A helical minibinder against a bacterial MarR family regulator

The starting design is a 72-residue minibinder with two helices, both lying against a largely helical surface of the target, a bacterial EPS-associated transcriptional regulator of the MarR family.

Target: MSDSPAEIFHDPAPDPAHYALLKLIEANPDISQRELARQMGVSLGKANYCLKALMEKGFVKLENFRNSSNKLAYAYLLTPAGLEEKARVTLAFLRRKEREYETIKDEISRLRVEVQSLDAAREGDDLNAPCR

Starting design: PSYSERLERVVEGFEAGRARGEELRREAREAAEAGESPAERARREEEIERYEDRLFRSVLRDLRRFQRELAA

Predicted complex (target, then binder):
């Protein structure tokens, strides 16, 4: 950690659909696929596809239980790996925003120096220009 | 206006937009503490993220445009 310069390891942008799905499952583990699709703003098939992808990666699991009506029910749960992935993705988005801000600050700093020089040059040109 | 004055107007817009974004996130924390539902919290967070993305892209575009004008 401290042996690296302040240059932060750069991760690719995470899949927004997968991130949204992780957030929704963490917030409401009893959420249905239909409700997931509705809240994600996607088709039921798309939500199912994303959900299967996360289960294949080991971030989400399906757990069966008997509800109070003694009916078989299902919950989607974040595995420990899924919780770690959500945290990692959250940090990656925050780091990306920080880098974007630093990029803007650096551009502003460079432009400030340049515009001062250009403004001074315009003043010099006015002084050297013939009176007309 | 001078080049410096034009640049500072872009900077002022960026800082105001950032302050608004920080205010939205503060409001989101307050709503969550007041018991806002998980669905509404997720919706609010997505709206704030979209706002922040638009702000950063707009300001960067304006700075790049200004930079090209200086090079011309």
């Amino acid at each position: 950690m401290s042996d690296s310069p302040a240059e932060i390891f750069h991760d690719p942008a995470p899949d927004p659909a997968h991130y949204a799905l992780l957030k929704l499952i963490e917030a409401n583990p009893d959420i249905s696929q239909r409700e997931l699709a509705r809240q994600m703003g996607v088709s039921l098939g798309k939500a199912n596809y994303c959900l299967k992808a996360l289960m294949e990666k080991g971030f989400v699991k399906l757990e069966n239980f008997r509800n109070s009506s003694n009916k078989l029910a299902y919950a989607y749960l974040l595995t420990p790996a899924g919780l770690e992935e959500k945290a990692r993705v959250t940090l990656a988005f925050l780091r990306r925003k920080e880098r974007e801000y630093e990029t803007i600050k650096d551009e502003i700093s460079r432009l400030r120096v340049e515009v001062q020089s250009l403004d001074a040059a315009r003043e010099g040109d006015d002084l050297n220009a013939p009176c007309r | 206006p001078s080049y410096s004055e034009r640049l500072e107007r872009v900077v002022e817009g960026f800082e105001a937009g950032r302050a608004r974004g920080e205010e939205l996130r503060r409001e989101a924390r307050e709503a969550a503490e007041a018991g806002e539902s998980p669905a509404e919290r997720a919706r609010r967070e997505e709206e704030i993220e979209r706002y922040e993305d638009r702000l950063f892209r707009s300001v960067l575009r304006d700075l790049r445009r200004f930079q090209r004008e200086l090079a011309a």

The binder's first helix, from Tyr3 to Phe14, and the end of its second, from Phe56 to Leu70, flank a target stripe of Tyr101, Ile104, Ile108, Leu111, Val115 and Leu118. Nearby, binder Glu8 pairs with target Arg112 and binder Glu52 with target Lys97. The early turns of the second helix reach another patch, around target Lys23 and Ala27.

All structures and outcomes here are computed, and none has been tested by experiment. Each trial is compared with the working design, the best so far, and its edits are kept only if they improve on it.

1. Y3R + E15K. Binder Tyr3 rests against target Val115, Leu118, Asp119 and Arg122, while Glu15 grazes target Tyr101. Predicted binding is essentially unchanged. Arg3 gains a salt bridge to Asp119 but sits near Arg122, and binder Ser4 loses its hydrogen bonds to Asp119, so gains and losses may cancel. Lys15 makes no lasting contact.

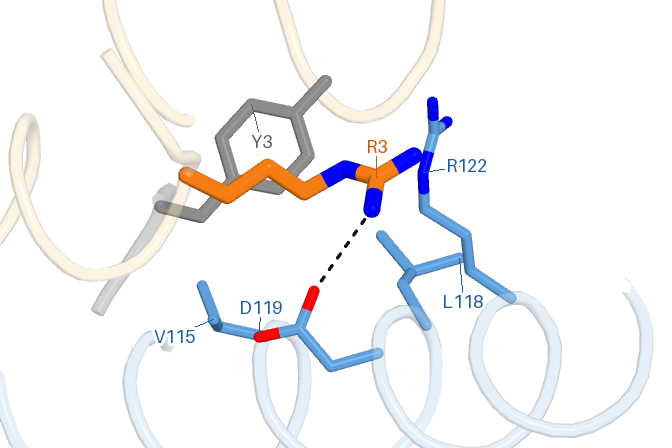
Y3R beside target Val115, Leu118, Asp119 and Arg122, with old side chains gray, new ones orange and target residues blue in all close-ups. In every panel, a dashed line is a polar contact in that particular model; the text follows the consensus of the predictions, so the two can differ.

2. E8K + L70Q. Binder Glu8 pairs with target Arg112, and Leu70 covers target Glu114, Val115 and Leu118. Predicted affinity decreases sharply. The variant cannot be placed reliably, but either reversing a charge beside Arg112 or putting an amide on a nonpolar patch could be costly.

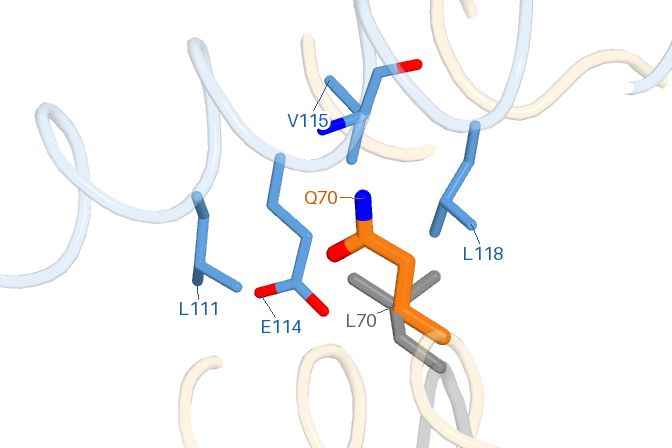
L70Q, laid onto the earlier design's pose, with target Leu111, Glu114, Val115 and Leu118.

3. E8D + R57Y. Binder Glu8 is the partner of target Arg112, whereas Arg57 has no regular partner. The predicted effect is neutral. Asp8 preserves the salt bridge and Tyr57 stays out of the interface, suggesting that a shorter acid can serve at position 8.

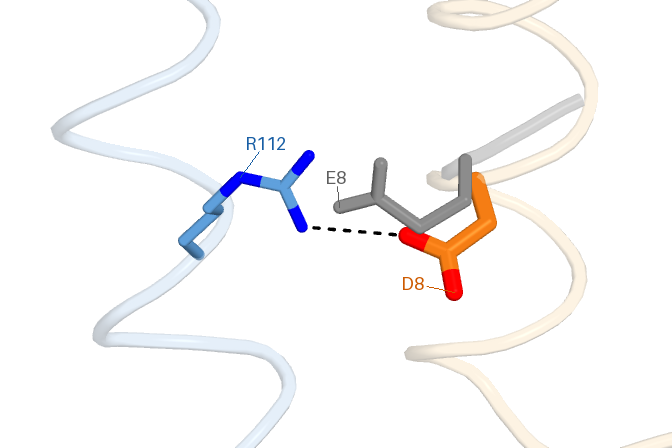
E8D with target Arg112.

4. P38R + F56L. Binder Pro38 touches target Ala27, and Phe56 lies against target Tyr101 and Ile104. Predicted binding is stronger, and this becomes the working design. Arg38 hydrogen-bonds to the backbone of target Glu26, while binder Ala39 and Arg43 now meet target Asn28 and Gln39. Leu56 contacts Glu100 and Tyr101, and binder Phe14 reaches Ile108, though binder Arg18 loses its hydrogen bond to Tyr101. The second helix seems better seated, but the credit cannot be divided.

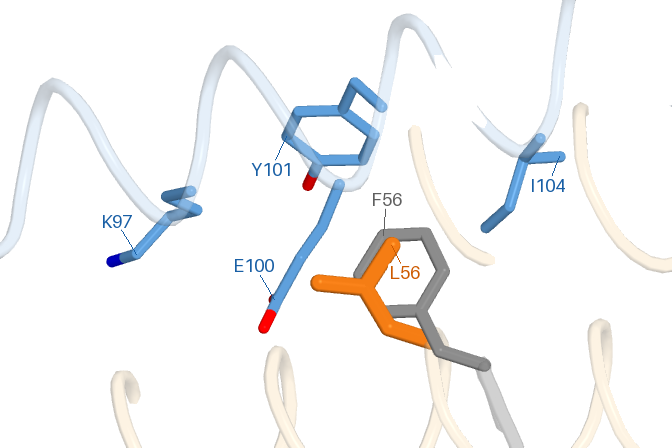
F56L among target Lys97, Glu100, Tyr101 and Ile104.

5. E45R + E46R. Binder Glu45 now only brushes target Lys23, while Glu46 forms a salt bridge with it. The pair is strongly disfavored by the calculation. Arg45 sits close to Lys23, Arg46 finds no partner, and binder Glu49 loses its own bridge to that lysine. Positive charge probably suits this patch poorly.

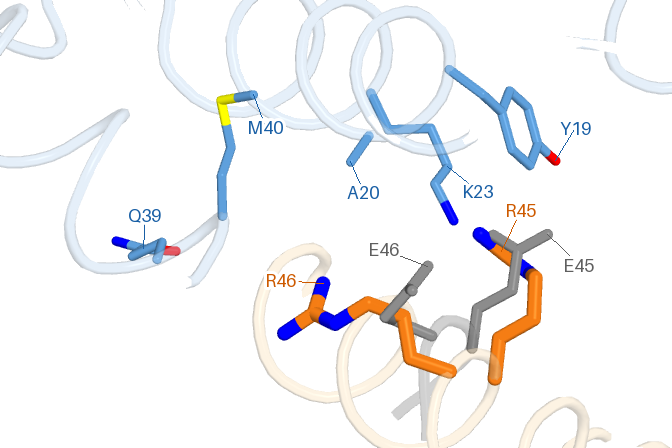
E45R + E46R near target Tyr19, Ala20, Lys23, Gln39 and Met40.

6. Y3L + Q67R. Binder Tyr3 spans target Val115 to Arg122, and Gln67 hydrogen-bonds to target Glu107 while leaning on Leu111. Predicted affinity stays about level. Leu3 retains Val115 and Leu118. Arg67 bridges to Glu107 and Glu114 but also approaches target Arg110, which may offset the attraction.

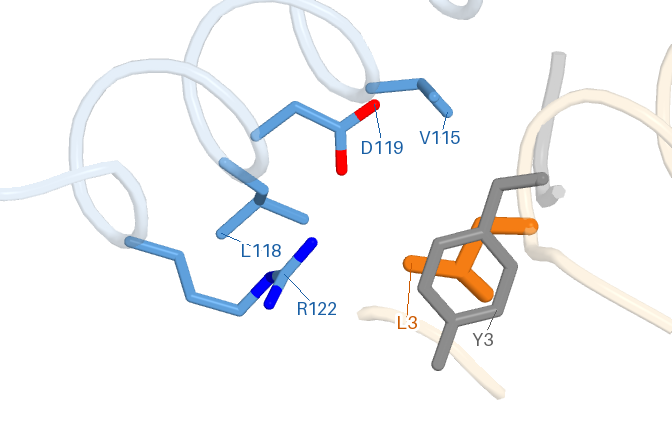
Y3L with target Val115, Leu118, Asp119 and Arg122.

7. F14S + R25S. Binder Phe14 covers target Tyr101, Ile104 and Ile108, and Arg25 lies near the like charge of target Lys97. Predicted binding is weaker. Neither serine holds a contact, so losing the ring's nonpolar packing likely outweighs any relief from repulsion.

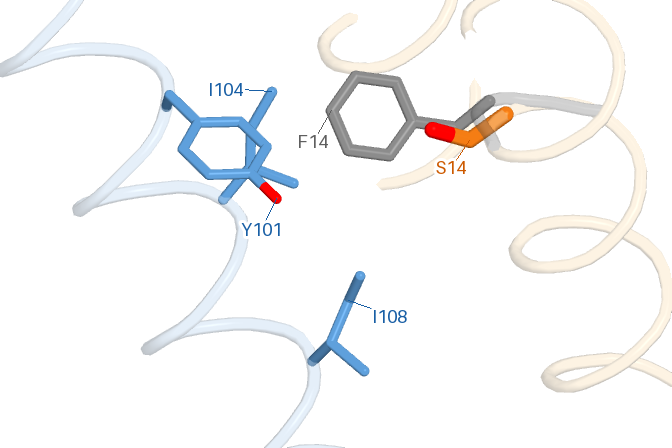
F14S facing target Tyr101, Ile104 and Ile108.

8. L7V + E49K. Binder Leu7 nestles against target Leu111 and Arg112, and Glu49 pairs with target Lys23. The predicted effect is strongly negative. With no dependable model of the complex, one can only suspect valine's shorter reach, the reversed charge, or both.

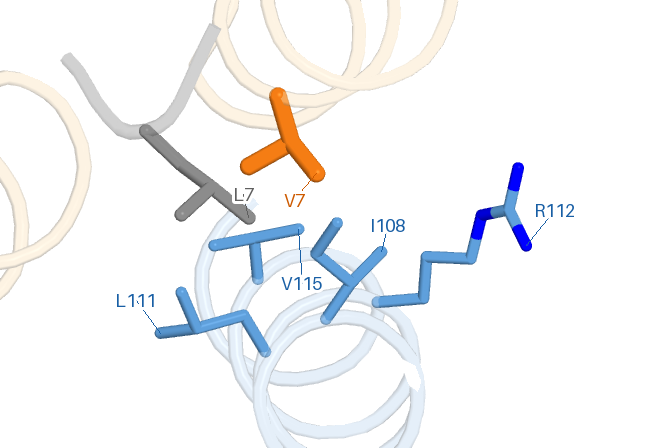
L7V with target Ile108, Leu111, Arg112 and Val115.

9. Y3R + Q67L. Binder Tyr3 lies over target Val115 and Leu118, and Gln67 contacts target Glu107 and Leu111. These edits are expected to reduce affinity greatly, and the binder's position becomes uncertain. Arg3 was tolerated in trial 1, on an earlier design, so suspicion falls on Leu67, which cannot hydrogen-bond to Glu107 through its side chain.

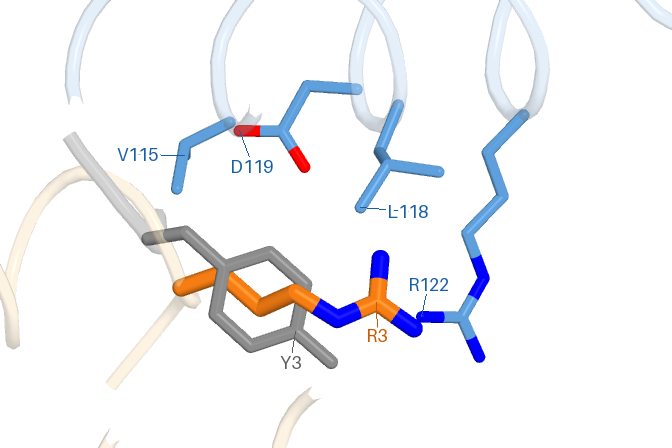
Y3R with target Val115, Leu118, Asp119 and Arg122.

10. E8D + E49K. The binder's two glutamates pair with target Arg112 and Lys23, respectively. Predicted affinity decreases. Asp8 keeps its bridge, as in trial 3, but Lys49 faces Lys23, and the contacts of binder Arg38 and Ala39 disappear. The charge reversal is the likelier cause.

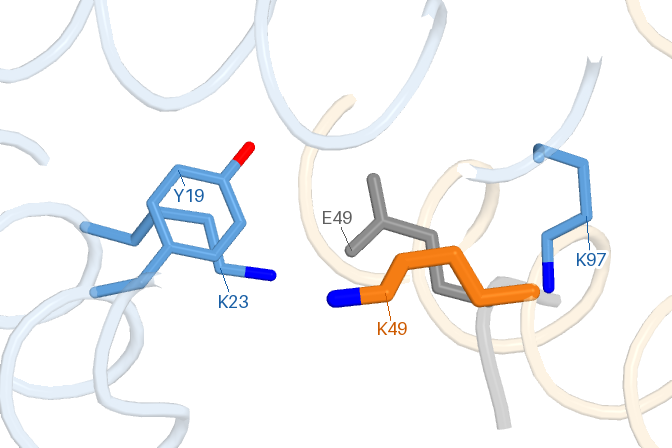
E49K near target Tyr19, Lys23 and Lys97.

11. E45F + L70F. Binder Glu45 skims target Lys23, and Leu70 sits on target Val115 and Leu118. Predicted binding is much weaker. Phe45 contacts target Leu91 and Leu94, Phe70 adds Leu111, and binder Arg38 loses its bond to Glu26. The bulky rings may shift the binder, so that added nonpolar contact comes at the expense of fit.

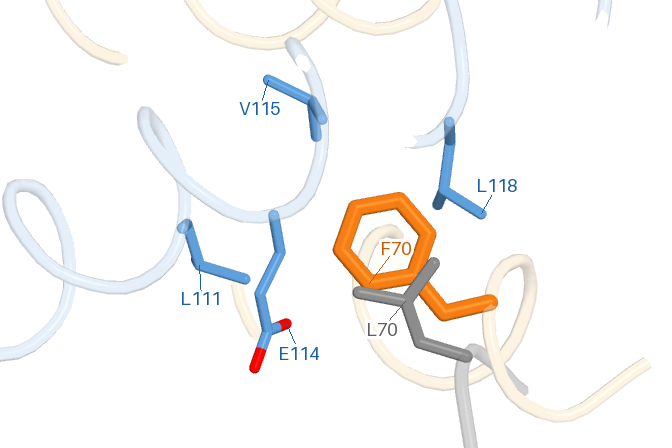
L70F against target Leu111, Glu114, Val115 and Leu118.

12. E8I + E52A. Binder Glu8 and Glu52 form salt bridges with target Arg112 and Lys97. The calculation heavily disfavors the change. Ile8 makes no stable contact and Ala52 just reaches target Tyr101. Losing the charge pairs at both ends of the stripe is a plausible explanation.

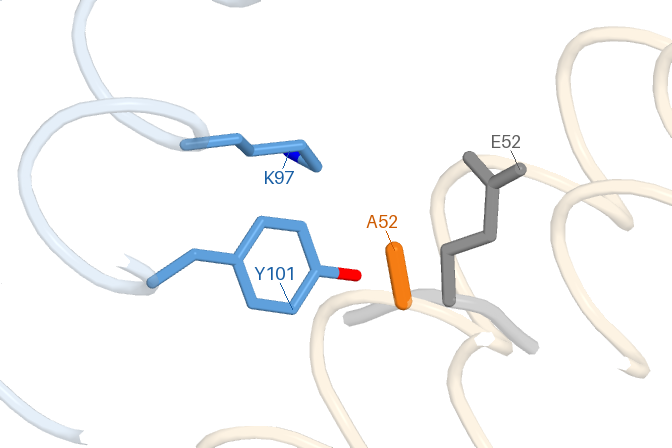
E52A with target Lys97 and Tyr101.

13. V59A + L60Q. Binder Val59 and Leu60 both press against target Ile104. The predicted effect is positive, and both edits enter the working design. Gln60 still lies on Ile104, Ala59 hardly reaches it, and binder Phe14 loses Ile108. These contacts do not explain the gain.

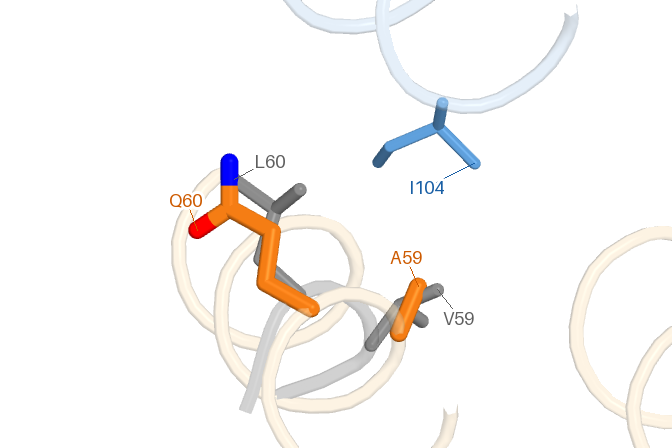
V59A + L60Q around target Ile104.

14. Y3L + E46L. Binder Tyr3 contacts target Val115, Leu118, Asp119 and Arg122, and Glu46 pairs with target Lys23. Predicted affinity increases, and both edits are carried forward. Leu3 holds Val115, Leu118 and the backbone hydrogen bond to Asp119. Leu46 settles among target Tyr19, Ala20, Lys23 and Leu24, while binder Glu49 gains a hydrogen bond to Tyr19. Since Leu3 was part of a neutral pair in trial 6, filling this largely nonpolar patch is probably the main benefit, though no variant isolates it.

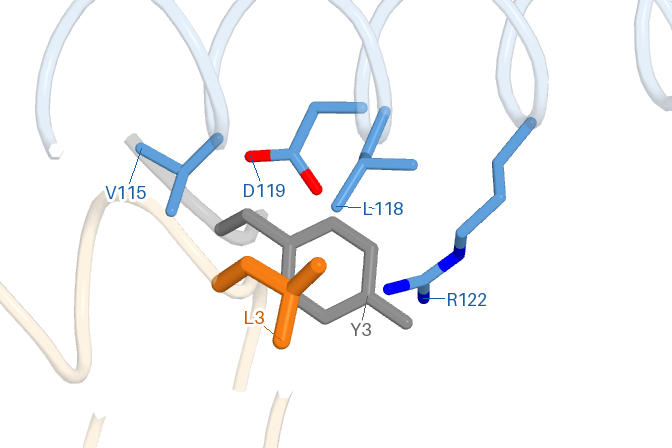
Y3L beside target Val115, Leu118, Asp119 and Arg122.

15. V11L + E52Q. Binder Val11 touches target Ile108, and Glu52 pairs with target Lys97. Predicted binding becomes far weaker. Leu11 still meets Ile108, but Gln52 only grazes Lys97 and Tyr101. As in trial 12, the missing charge may matter, although crowding by the larger Leu11 is also possible.

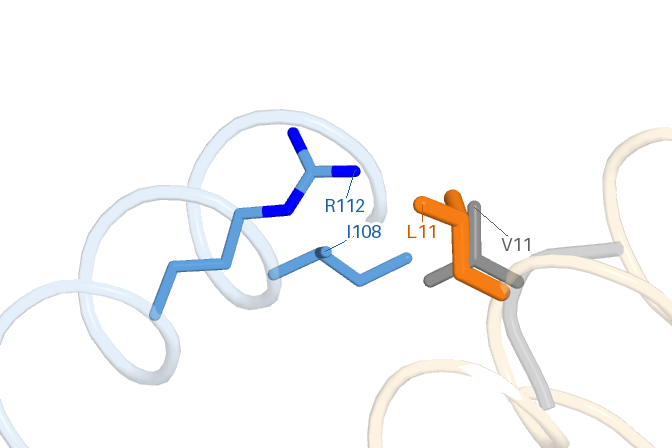
V11L with target Ile108 and Arg112.

16. A42G + L63V. Binder Ala42 lightly touches target Lys23, Leu24 and Ala27, and Leu63 lies against target Glu107 and Ile108. The predicted effect is negative. Val63 no longer reaches Ile108, Gly42 loses Leu24, and binder Leu46 comes away from Lys23. Thinner packing may be responsible, and glycine also tends to destabilize helices.

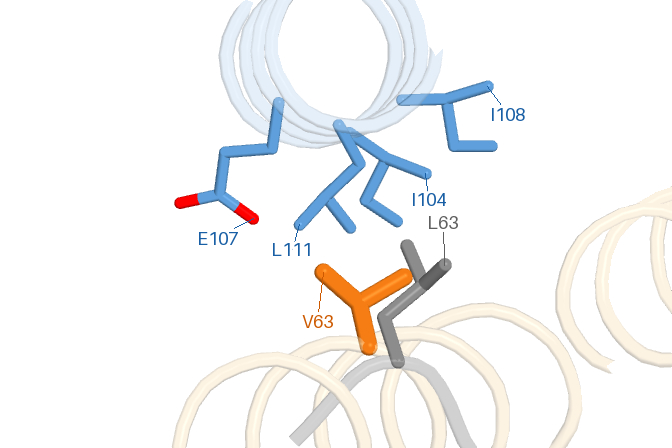
L63V with target Ile104, Glu107, Ile108 and Leu111.

17. R43K + L63F. Binder Arg43 rests on target Gln39 near target Arg38, and Leu63 contacts target Glu107 and Ile108. The calculation shows no clear preference, so the working design stands. Lys43 behaves like the arginine, while Phe63 spreads over Ile104, Ile108 and Leu111. There seems to be room for a ring here, without an evident reward.

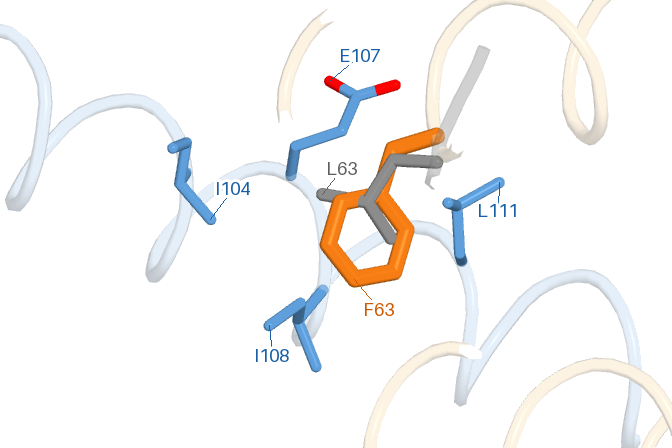
L63F with target Ile104, Glu107, Ile108 and Leu111.

18. L7I + E8D. Binder Leu7 contacts target Leu111 and Arg112, and Glu8 pairs with that same arginine. Predicted affinity decreases steeply. Asp8 maintains the bridge, while Ile7 trades Arg112 for Val115. Given the earlier tolerance of Asp8, isoleucine's branching near the backbone is the likelier problem, though the contact change looks modest for such a loss.

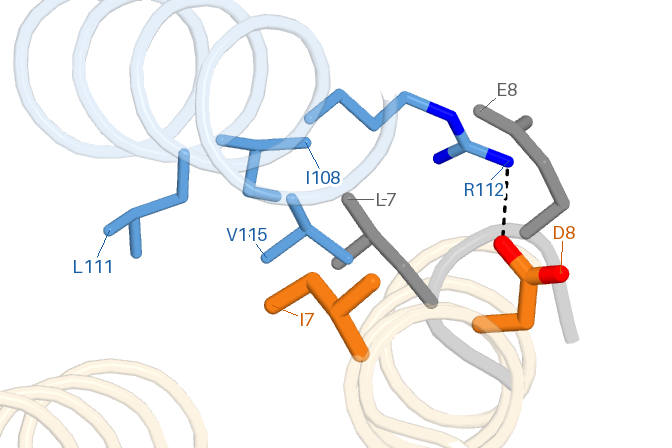
L7I + E8D with target Ile108, Leu111, Arg112 and Val115.

19. L7I + E52N. Binder Leu7 sits against target Leu111 and Arg112, and Glu52 bridges to target Lys97. The pair is expected to reduce affinity severely, and no trustworthy placement emerges. Both positions have been changed in earlier large losses, so either the altered shape or the lost charge could be responsible.

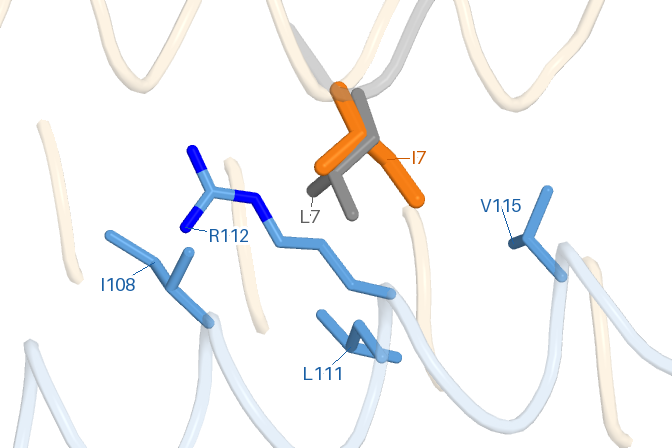
L7I with target Ile108, Leu111, Arg112 and Val115.

The best design overall comes from trial 14 and carries Y3L + P38R + E46L + F56L + V59A + L60Q. Its predicted binding is far stronger than that of the starting design, and its interface is modelled with confidence.

Final design: PSLSERLERVVEGFEAGRARGEELRREAREAAEAGESRAERARRELEIERYEDRLLRSAQRDLRRFQRELAA

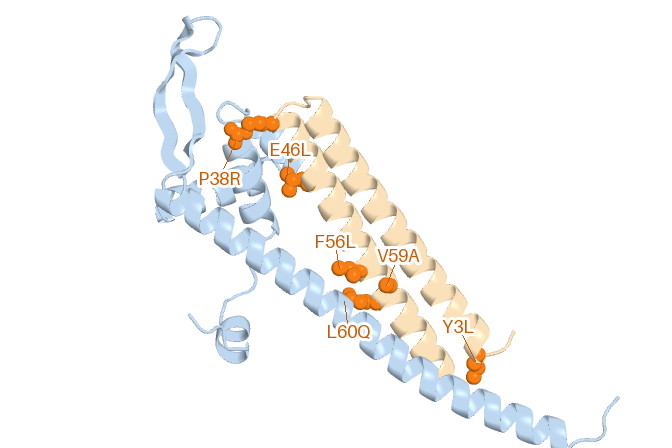
The final complex, with the target pale blue, the binder pale orange and side chains that differ from the start as orange spheres.

The predictions favor a binder that covers the target's stripe from Tyr101 to Leu118 with well-fitted nonpolar side chains: leucine at binder position 7, valine at 11, phenylalanine at 14, leucine or phenylalanine at 63 and leucine at 70. Position 3 is more permissive, and the best design has the smaller Leu56 and Ala59 and a polar Gln60 around target Ile104. At the second patch, the calculation favors leucine at binder position 46, against target Tyr19 and Leu24, along with Arg38 reaching the backbone of target Glu26.

The favored polar partners are an acid at binder position 8 for target Arg112, glutamate at 52 for Lys97, glutamate at 49 near Tyr19 and Lys23, and glutamine or arginine at 67 near Glu107. Because the edits came in pairs, these individual preferences are inferences. The predictions argue against positive charge facing target Lys23 or Arg112, neutralizing binder Glu52, valine or isoleucine at 7, small side chains at 14 or 63, and adding bulk merely to make more contact.